Reading a minibinder interface swap by swap

The target is a DUF192 domain-containing protein from Bacillota, possibly a single domain of it: MKTVEIKKNGESIAKVWHARGYFARLRGLLGRSLQEDGGMLLTPCNAIHTVGMGYPIDALYLDKEGRVLRVDDAIAPGKVMPLQRGAKHVLELPEGSAKRRGIAAGDVLEVIR

The starting design is a helical minibinder of 63 residues: SEEEFIEAVAEALFILENRGSEIEQARLLMIVVTILRKAGYSDSEIQEFLDRLEEKFDEKLEQ

Predicted starting complex, target first:
């Protein structure tokens, strides 16, 4: 599975797996461990769950231009989150990443292939 | 055997794929992980199982 770099204002914030295949998106982070600068970008995706996860995560819901529509901070394992209207991607990051990096709704993230 | 179990799960996911039901596939994966945990699989063993499952499922899509 390929990785992509995520930037905010030209600064690299993560290098994440890019889940584009059906099974990769279906599985998500299930059975995977995250590094501090890692994560997963799911495309297409507008909703996620954390059932079967062993650790909390942040979820960033992005439109087709990479604009953050919603941030779900520190989602506990075993949750089903509401879909986000307009989202074309979901970026899953380690717990607390959004706060540490100052990422909020309205920010535009760049996906570097 | 474990390989036969992986093959059976991959076949079930493939049947569900042909029905277009992503929700049912997600539920099947959750059930499988639950079974493996109750059978005493460690997190790393579950990760290996799911990696092998993905390979088997991808092979079925290519056929």
């Amino acid at each position: 599975m390929k990785t992509v770099e995520i930037k905010k204002n030209g600064e690299s914030i993560a290098k994440v797996w890019h889940a584009r295949g059906y099974f990769a998106r279906l599985r998500g982070l299930l059975g995977r461990s995250l590094q501090e600068d890692g994560g997963m970008l799911l495309t297409p995706c507008n909703a996620i769950h954390t059932v079967g996860m062993g650790y909390p995560i942040d979820a960033l819901y992005l439109d087709k231009e990479g604009r953050v529509l919603r941030v779900d901070d520190a989602i506990a394992p075993g949750k089903v989150m509401p879909l986000q209207r307009g989202a074309k991607h979901v970026l899953e990051l380690p717990e607390g990443s959004a706060k540490r990096r100052g990422i909020a709704a309205g920010d535009v993230l760049e996906v570097i292939r | 055997s474990e390989e036969e179990f992986i093959e059976a799960v991959a076949e079930a996911l493939f049947i569900l794929e042909n029905r277009g039901s992503e929700i049912e596939q997600a539920r099947l994966l959750m059930i499988v992980v639950t079974i493996l945990r109750k059978a005493g699989y460690s997190d790393s063993e579950i990760q290996e199982f799911l990696d092998r499952l993905e390979e088997k499922f991808d092979e079925k899509l290519e056929q």

The site has a helical part, made of target residues Y22, F23, R25, L26 and R27, and a loop part, made of L29 through S33, H49, V51 through Y55, and V80. It mixes aromatic and aliphatic side chains with arginines and with glycines, whose backbone is open to approach.

All structures and outcomes here are computed, so statements about binding describe the modelled interface and have never been checked by experiment. Swaps always refer to the binder. Each variant is built on the incumbent, the best design so far, and compared with it. The first incumbent is the starting design, which has no reliably predicted position on the target.

Applied to this binder, M30G is predicted to be beneficial for binding. The design now settles into a definite pose, with G30, in its second helix, just grazing target L30, H49, V51 and G52. Glycine has no side chain to pack and usually destabilizes a helix, so the likely benefit is room: methionine may keep the helix from lying close to these loops. This variant becomes the incumbent.

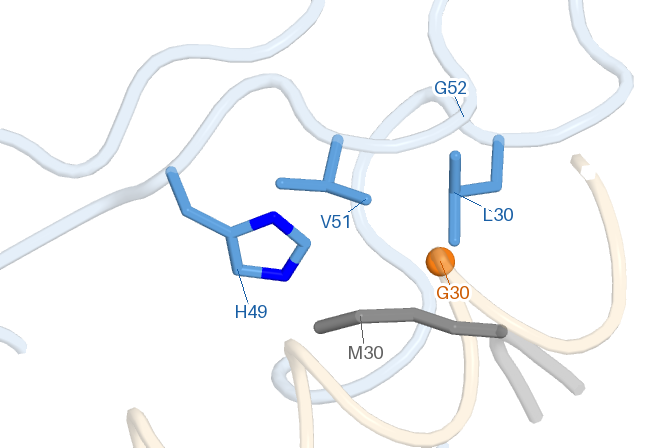
M30G beside target L30, H49, V51 and G52, with the old side chain in gray, the new one in orange and target residues in blue. Here and below, any dashes link polar atoms that lie close in one sampled model; some don't hold up in repeat predictions, and the text doesn't count them.

With R27K+D43E, the modelled complex seems more tightly bound. In the second helix, K27 keeps the arginine's backbone hydrogen bond to target H49 and its packing against H49 and V80, but no longer lies against V51. Position 43, in the third helix, has no lasting contact with the target as either acid. The contacts do not explain the gain, and neither swap can claim it alone. Both are carried forward.

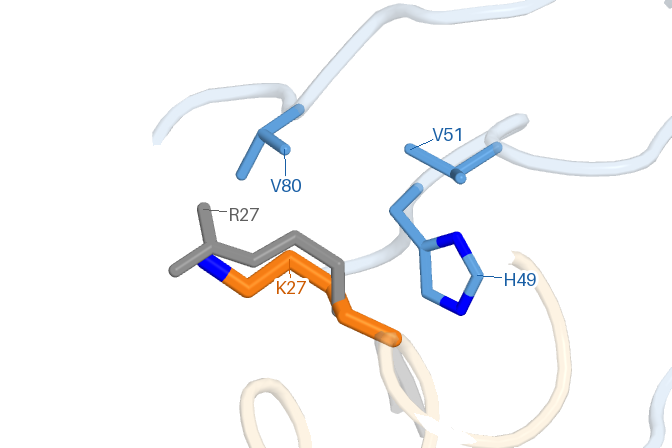
R27K with target H49, V51 and V80.

The F57P mutant should, by prediction, bind less avidly than the incumbent. F57, late in the third helix, rests against the target's aromatic pair, Y22 and F23, while proline reaches neither. Elsewhere, binder V33 leaves target L30, binder Q25 and Q47 meet target Y22 and G31 respectively, and binder E54 forms a salt bridge with target R32. These additions apparently cannot make up for losing the ring and putting a proline in a helix. F57 stays.

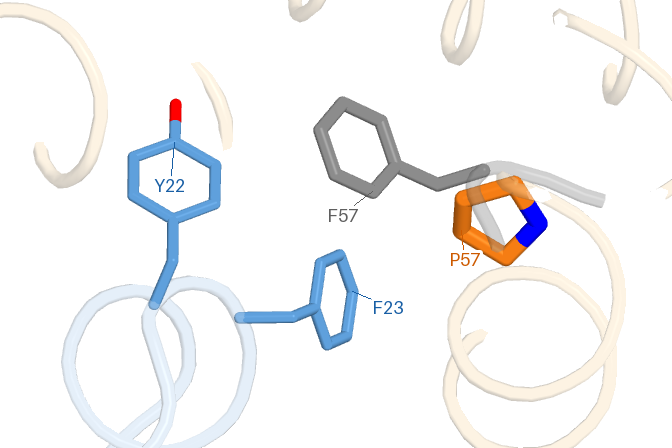
F57P with target Y22 and F23.

With the incumbent as the baseline, K27Y+G30E sharply lowers predicted affinity. The variant has no dependable pose, so the hold of K27 on target H49 and V80 is gone, as is the close approach of G30. Glutamate at 30 would put bulk and charge where there seems to be little space, which agrees with the methionine result. A tyrosine ring at 27 may also be hard to fit, and the blame cannot be divided. Neither swap is kept.

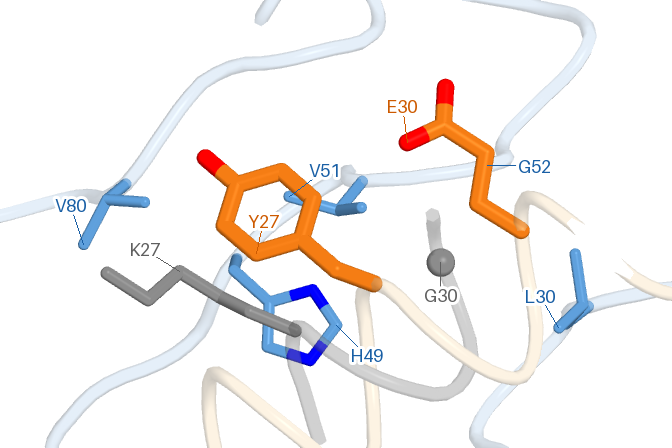
K27Y+G30E with target L30, H49, V51, G52 and V80.

The binder with E17K+E22A is predicted to be a comparable hit to the incumbent. K17, in the first helix, leans on target Y22 as the glutamate does. In the second helix, A22 gives up the salt bridge to target R25 and only brushes Y22 and L26. Binder Q25 picks up Y22, while binder I23 leaves target I48 and H49 and binder A26 leaves L26. The salt bridge looks dispensable, perhaps because water competes well for exposed charges, although the two swaps could offset each other. The incumbent stands.

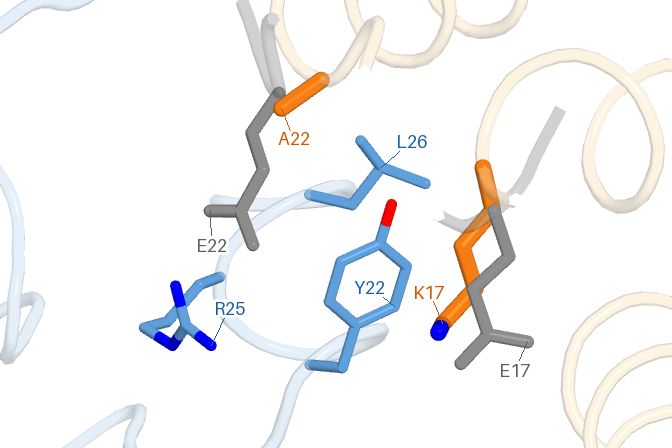
E17K+E22A with target Y22, R25 and L26.

On its own, E17P is predicted to be neutral for binding. Proline loses the glutamate's contact with target Y22 at no evident cost. Together with the lysine result, this suggests that position 17 contributes little. It lies toward the end of the first helix, where a proline may disturb less. E17 is retained.

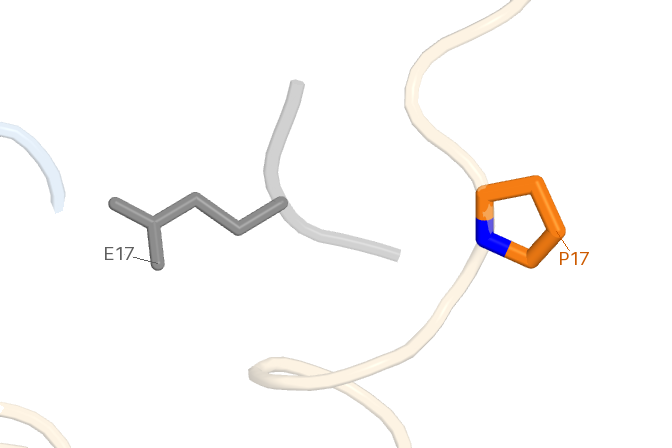
E17P, with the old binder laid onto the new pose and no target residue near enough to be drawn.

With L50V+E54K, the complex seems far more loosely bound in the prediction, and no reliable pose emerges. In the incumbent's third helix, L50 packs against target R27 and L30, while E54 lies on target F23 and forms a salt bridge with R27. Valine is shorter than leucine and less suited to a helix, and lysine sets a positive charge near an arginine. Either could do the damage, and both are discarded.

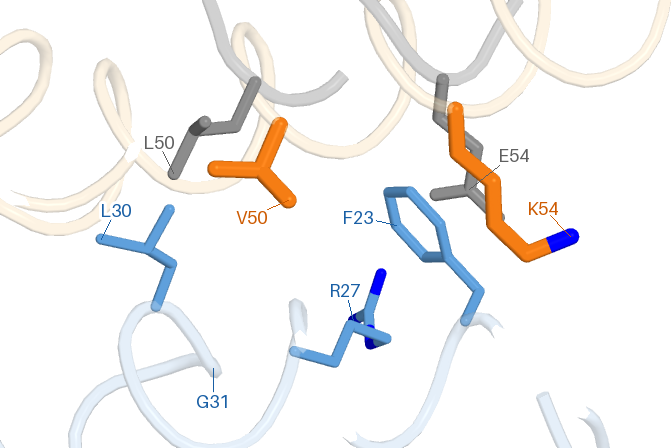
L50V+E54K with target F23, R27, L30 and G31.

The R37P mutant is expected to bind less avidly than the incumbent. R37, near the end of the second helix, hydrogen-bonds to the backbone of target G52. Proline cannot donate such a bond and has no steady contact. Binder E17 gains a hydrogen bond to target Y22, but binder E22 loses its salt bridge to R25, and binder I23 and K27 lose their packing on I48 and H49 respectively. Changes so far along the helix suggest that its seating shifts, so the cost may go beyond the missing bond. R37 stays.

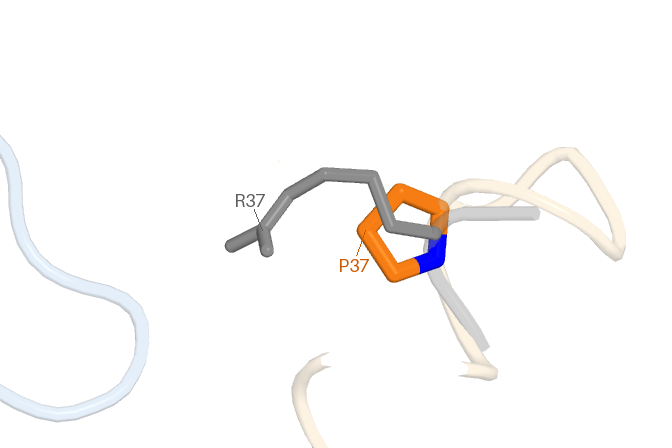
R37P, with the old binder laid onto the new pose and no target residue close enough to appear.

Relative to the incumbent, K27L+T34L raises predicted affinity. L27 lacks the lysine's backbone hydrogen bond to target H49, but packs against H49, V51 and V80. Two turns along the helix, L34 sits against target V51 and G52, which threonine only skims. Binder Q25 also meets target Y22. Leucine plausibly suits this valine-rich surface better than a charged or small polar residue, and it favors helices. Which swap matters more is unresolved, and the pair enters the incumbent.

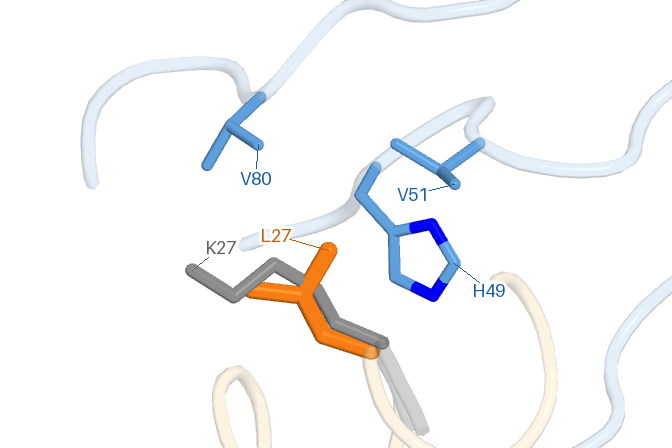
K27L with target H49, V51 and V80.

The binder with E54I is predicted to be a much weaker hit than the incumbent. Isoleucine still packs on target F23, as the glutamate does, yet binder L27 loses target V80 and binder L34 loses V51 and G52. A side chain that branches next to the backbone may fit poorly here and tilt the binder off the loops. Losing a polar group near target R27 could also matter, though E54 has no salt bridge to it in this incumbent. The swap is rejected.

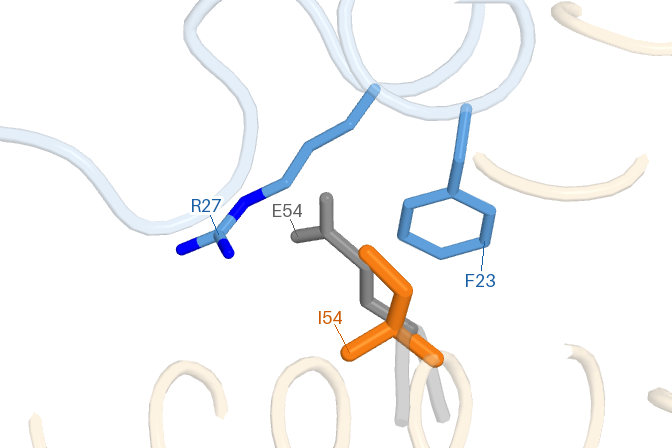
E54I with target F23 and R27.

Applied to the incumbent, Q47G is predicted to be beneficial for binding. Q47, in the third helix, presses on target G31, whereas glycine only lightly touches G31 and R27. Less contact gives the better result. As at position 30, removing a side chain may let a helix settle beside a target loop, though the contacts alone do not show this. G47 is carried forward.

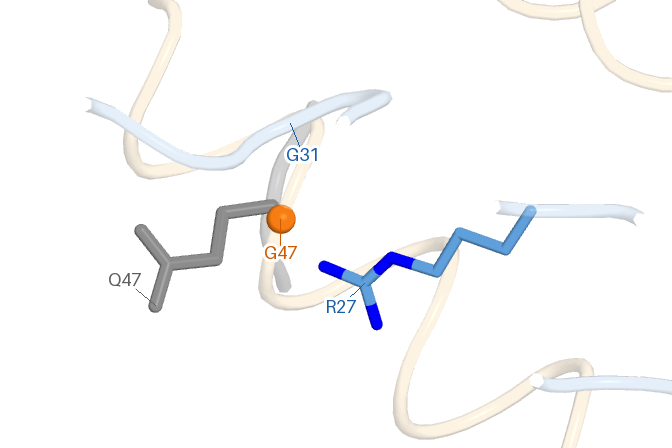
Q47G with target R27 and G31.

With V33A, the predicted complex seems more tightly bound. Alanine, in the second helix, keeps the valine's packing against target L30 and G52. The changes come elsewhere: binder E43 now lies against target G31 and hydrogen-bonds to the backbone of G31 and R32, while binder L34 leaves V51 and G52 and binder F57 leaves F23. The smaller residue, which is also a better helix former, seems to allow a different seating on the loops. This variant takes over as incumbent.

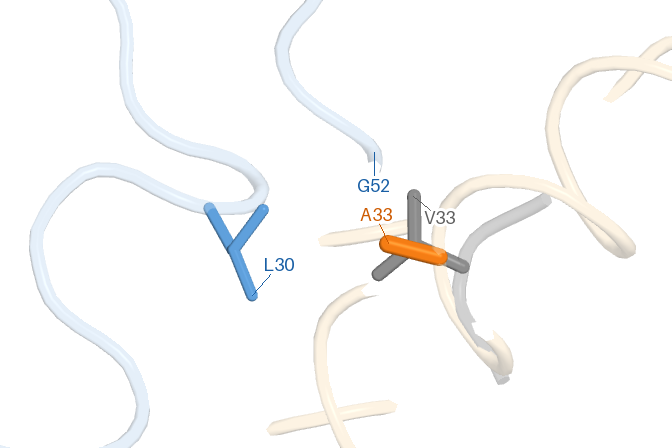
V33A with target L30 and G52.

The E55K mutant is expected to bind about as well as the incumbent. Neither side chain at this third-helix position stays in touch with the target, which probably explains why reversing the charge goes unnoticed. Neighbors in a helix point in different directions, so 55 can be indifferent while 54 is sensitive. E55 remains.

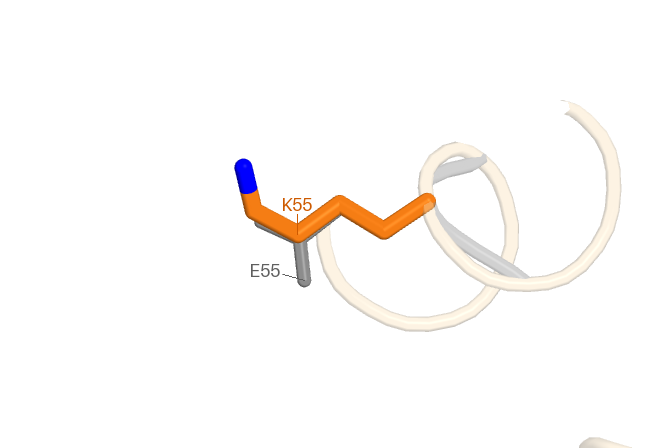
E55K, with no target residue near enough to be drawn.

Against the same baseline, E43D keeps predicted affinity roughly level. The shorter aspartate loses the hydrogen bonds to the backbone of target G31 and R32, and merely brushes G31, R32, S33 and Y55. Those bonds therefore seem inessential, and we should hesitate to credit them with the gain from V33A. E43 is kept.

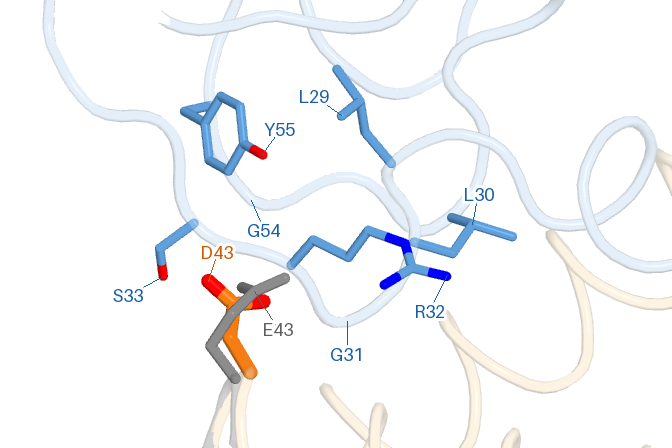
E43D with target L29, L30, G31, R32, S33, G54 and Y55.

The binder with E54Q is a comparable hit to the incumbent in the prediction. Glutamine packs on target F23 just as glutamate does, so a negative charge is evidently not required. Recall that isoleucine fares badly here, as does lysine in company with L50V. A reading that fits all three is that position 54 prefers a polar side chain of glutamate's shape without a positive charge. The incumbent is unchanged.

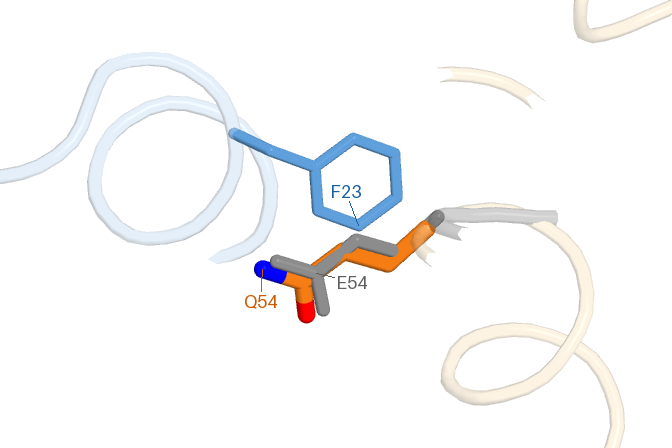
E54Q with target F23.

In this binder, F14V is predicted to be beneficial for binding. Neither residue at this first-helix position makes steady contact with the target. Binder E17 gains a hydrogen bond to target Y22 and binder E22 packs against Y22 and L26, while binder L13 leaves target F23 and binder I23 leaves I48 and H49. The effect is presumably indirect, perhaps through how the binder's helices fit together, and the contacts do not settle its cause. V14 joins the incumbent.

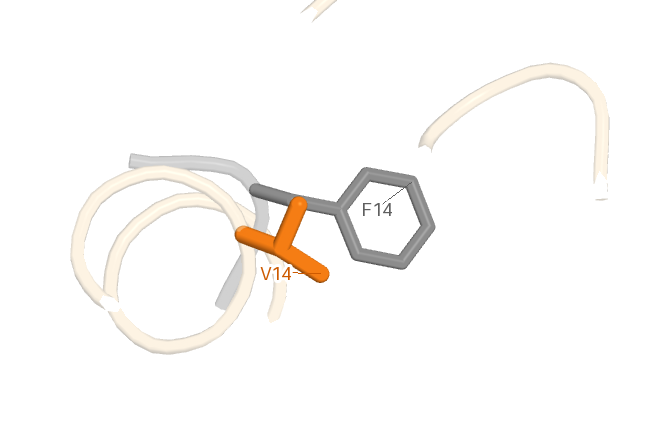
F14V, with no target residue close enough to be shown.

With E22Q, the modelled complex seems about as tightly bound. Glutamine still lies on target Y22 but loses the packing on L26 and the salt bridge to R25. This agrees with the earlier alanine variant and, as a single swap, shows more cleanly that the salt bridge adds little. E22 stays.

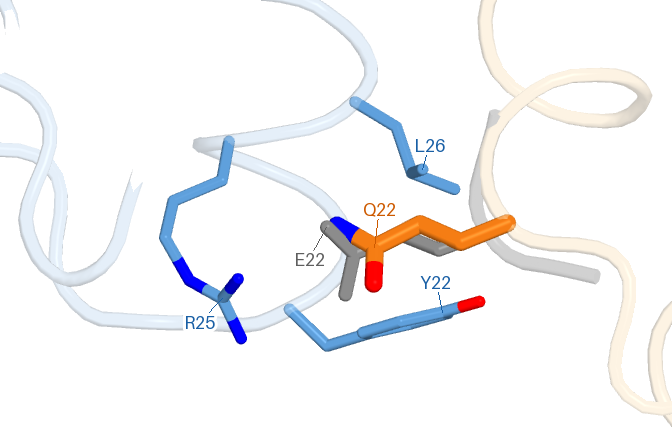
E22Q with target Y22, R25 and L26.

The best design overall is the incumbent that emerges from F14V. It differs from the start by F14V+R27L+M30G+V33A+T34L+D43E+Q47G, has a confidently modelled interface, and is predicted to bind far better than the starting design.

Its sequence is: SEEEFIEAVAEALVILENRGSEIEQALLLGIVALILRKAGYSESEIGEFLDRLEEKFDEKLEQ

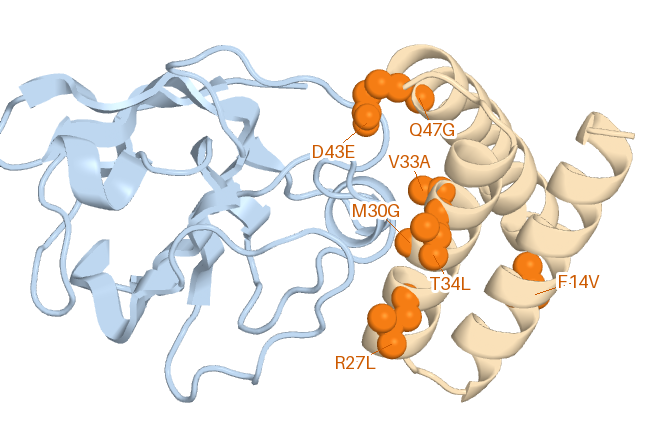
The whole final complex, with the target in pale blue, the binder in pale orange and the side chains that differ from the start as orange spheres.

What does this target want from a binder? The predictions favor an interface carried by the second and third helices, with nonpolar side chains over the target's helical patch. Binder L29, L53 and F57 gather on target F23, with F57 back in contact in the final model. L29 and A26 cover target L26, and L50 lies against target R27 and L30. Binder Q25 hydrogen-bonds to target Y22, and D51 forms a salt bridge with target R27. Of these positions, only 50 and 57 are tested by swaps.

Facing the target's loops, the predictions favor small residues: glycine at binder positions 30 and 47, and alanine at 33. Leucines at 27 and 34 are favored as a pair, although only L27, on target H49, keeps its packing in the final model. They also favor keeping arginine at 37 to reach the backbone of target G52, glutamate or glutamine at 54, and valine over phenylalanine at 14, away from the interface. Binder positions 17, 22, 43 and 55 tolerate the swaps tried.

The predictions argue against a long side chain at 30, proline at 37 or 57, isoleucine at 54, and the combinations K27Y+G30E and L50V+E54K. They favor a close fit of the helices against the target over any of the individual salt bridges tested.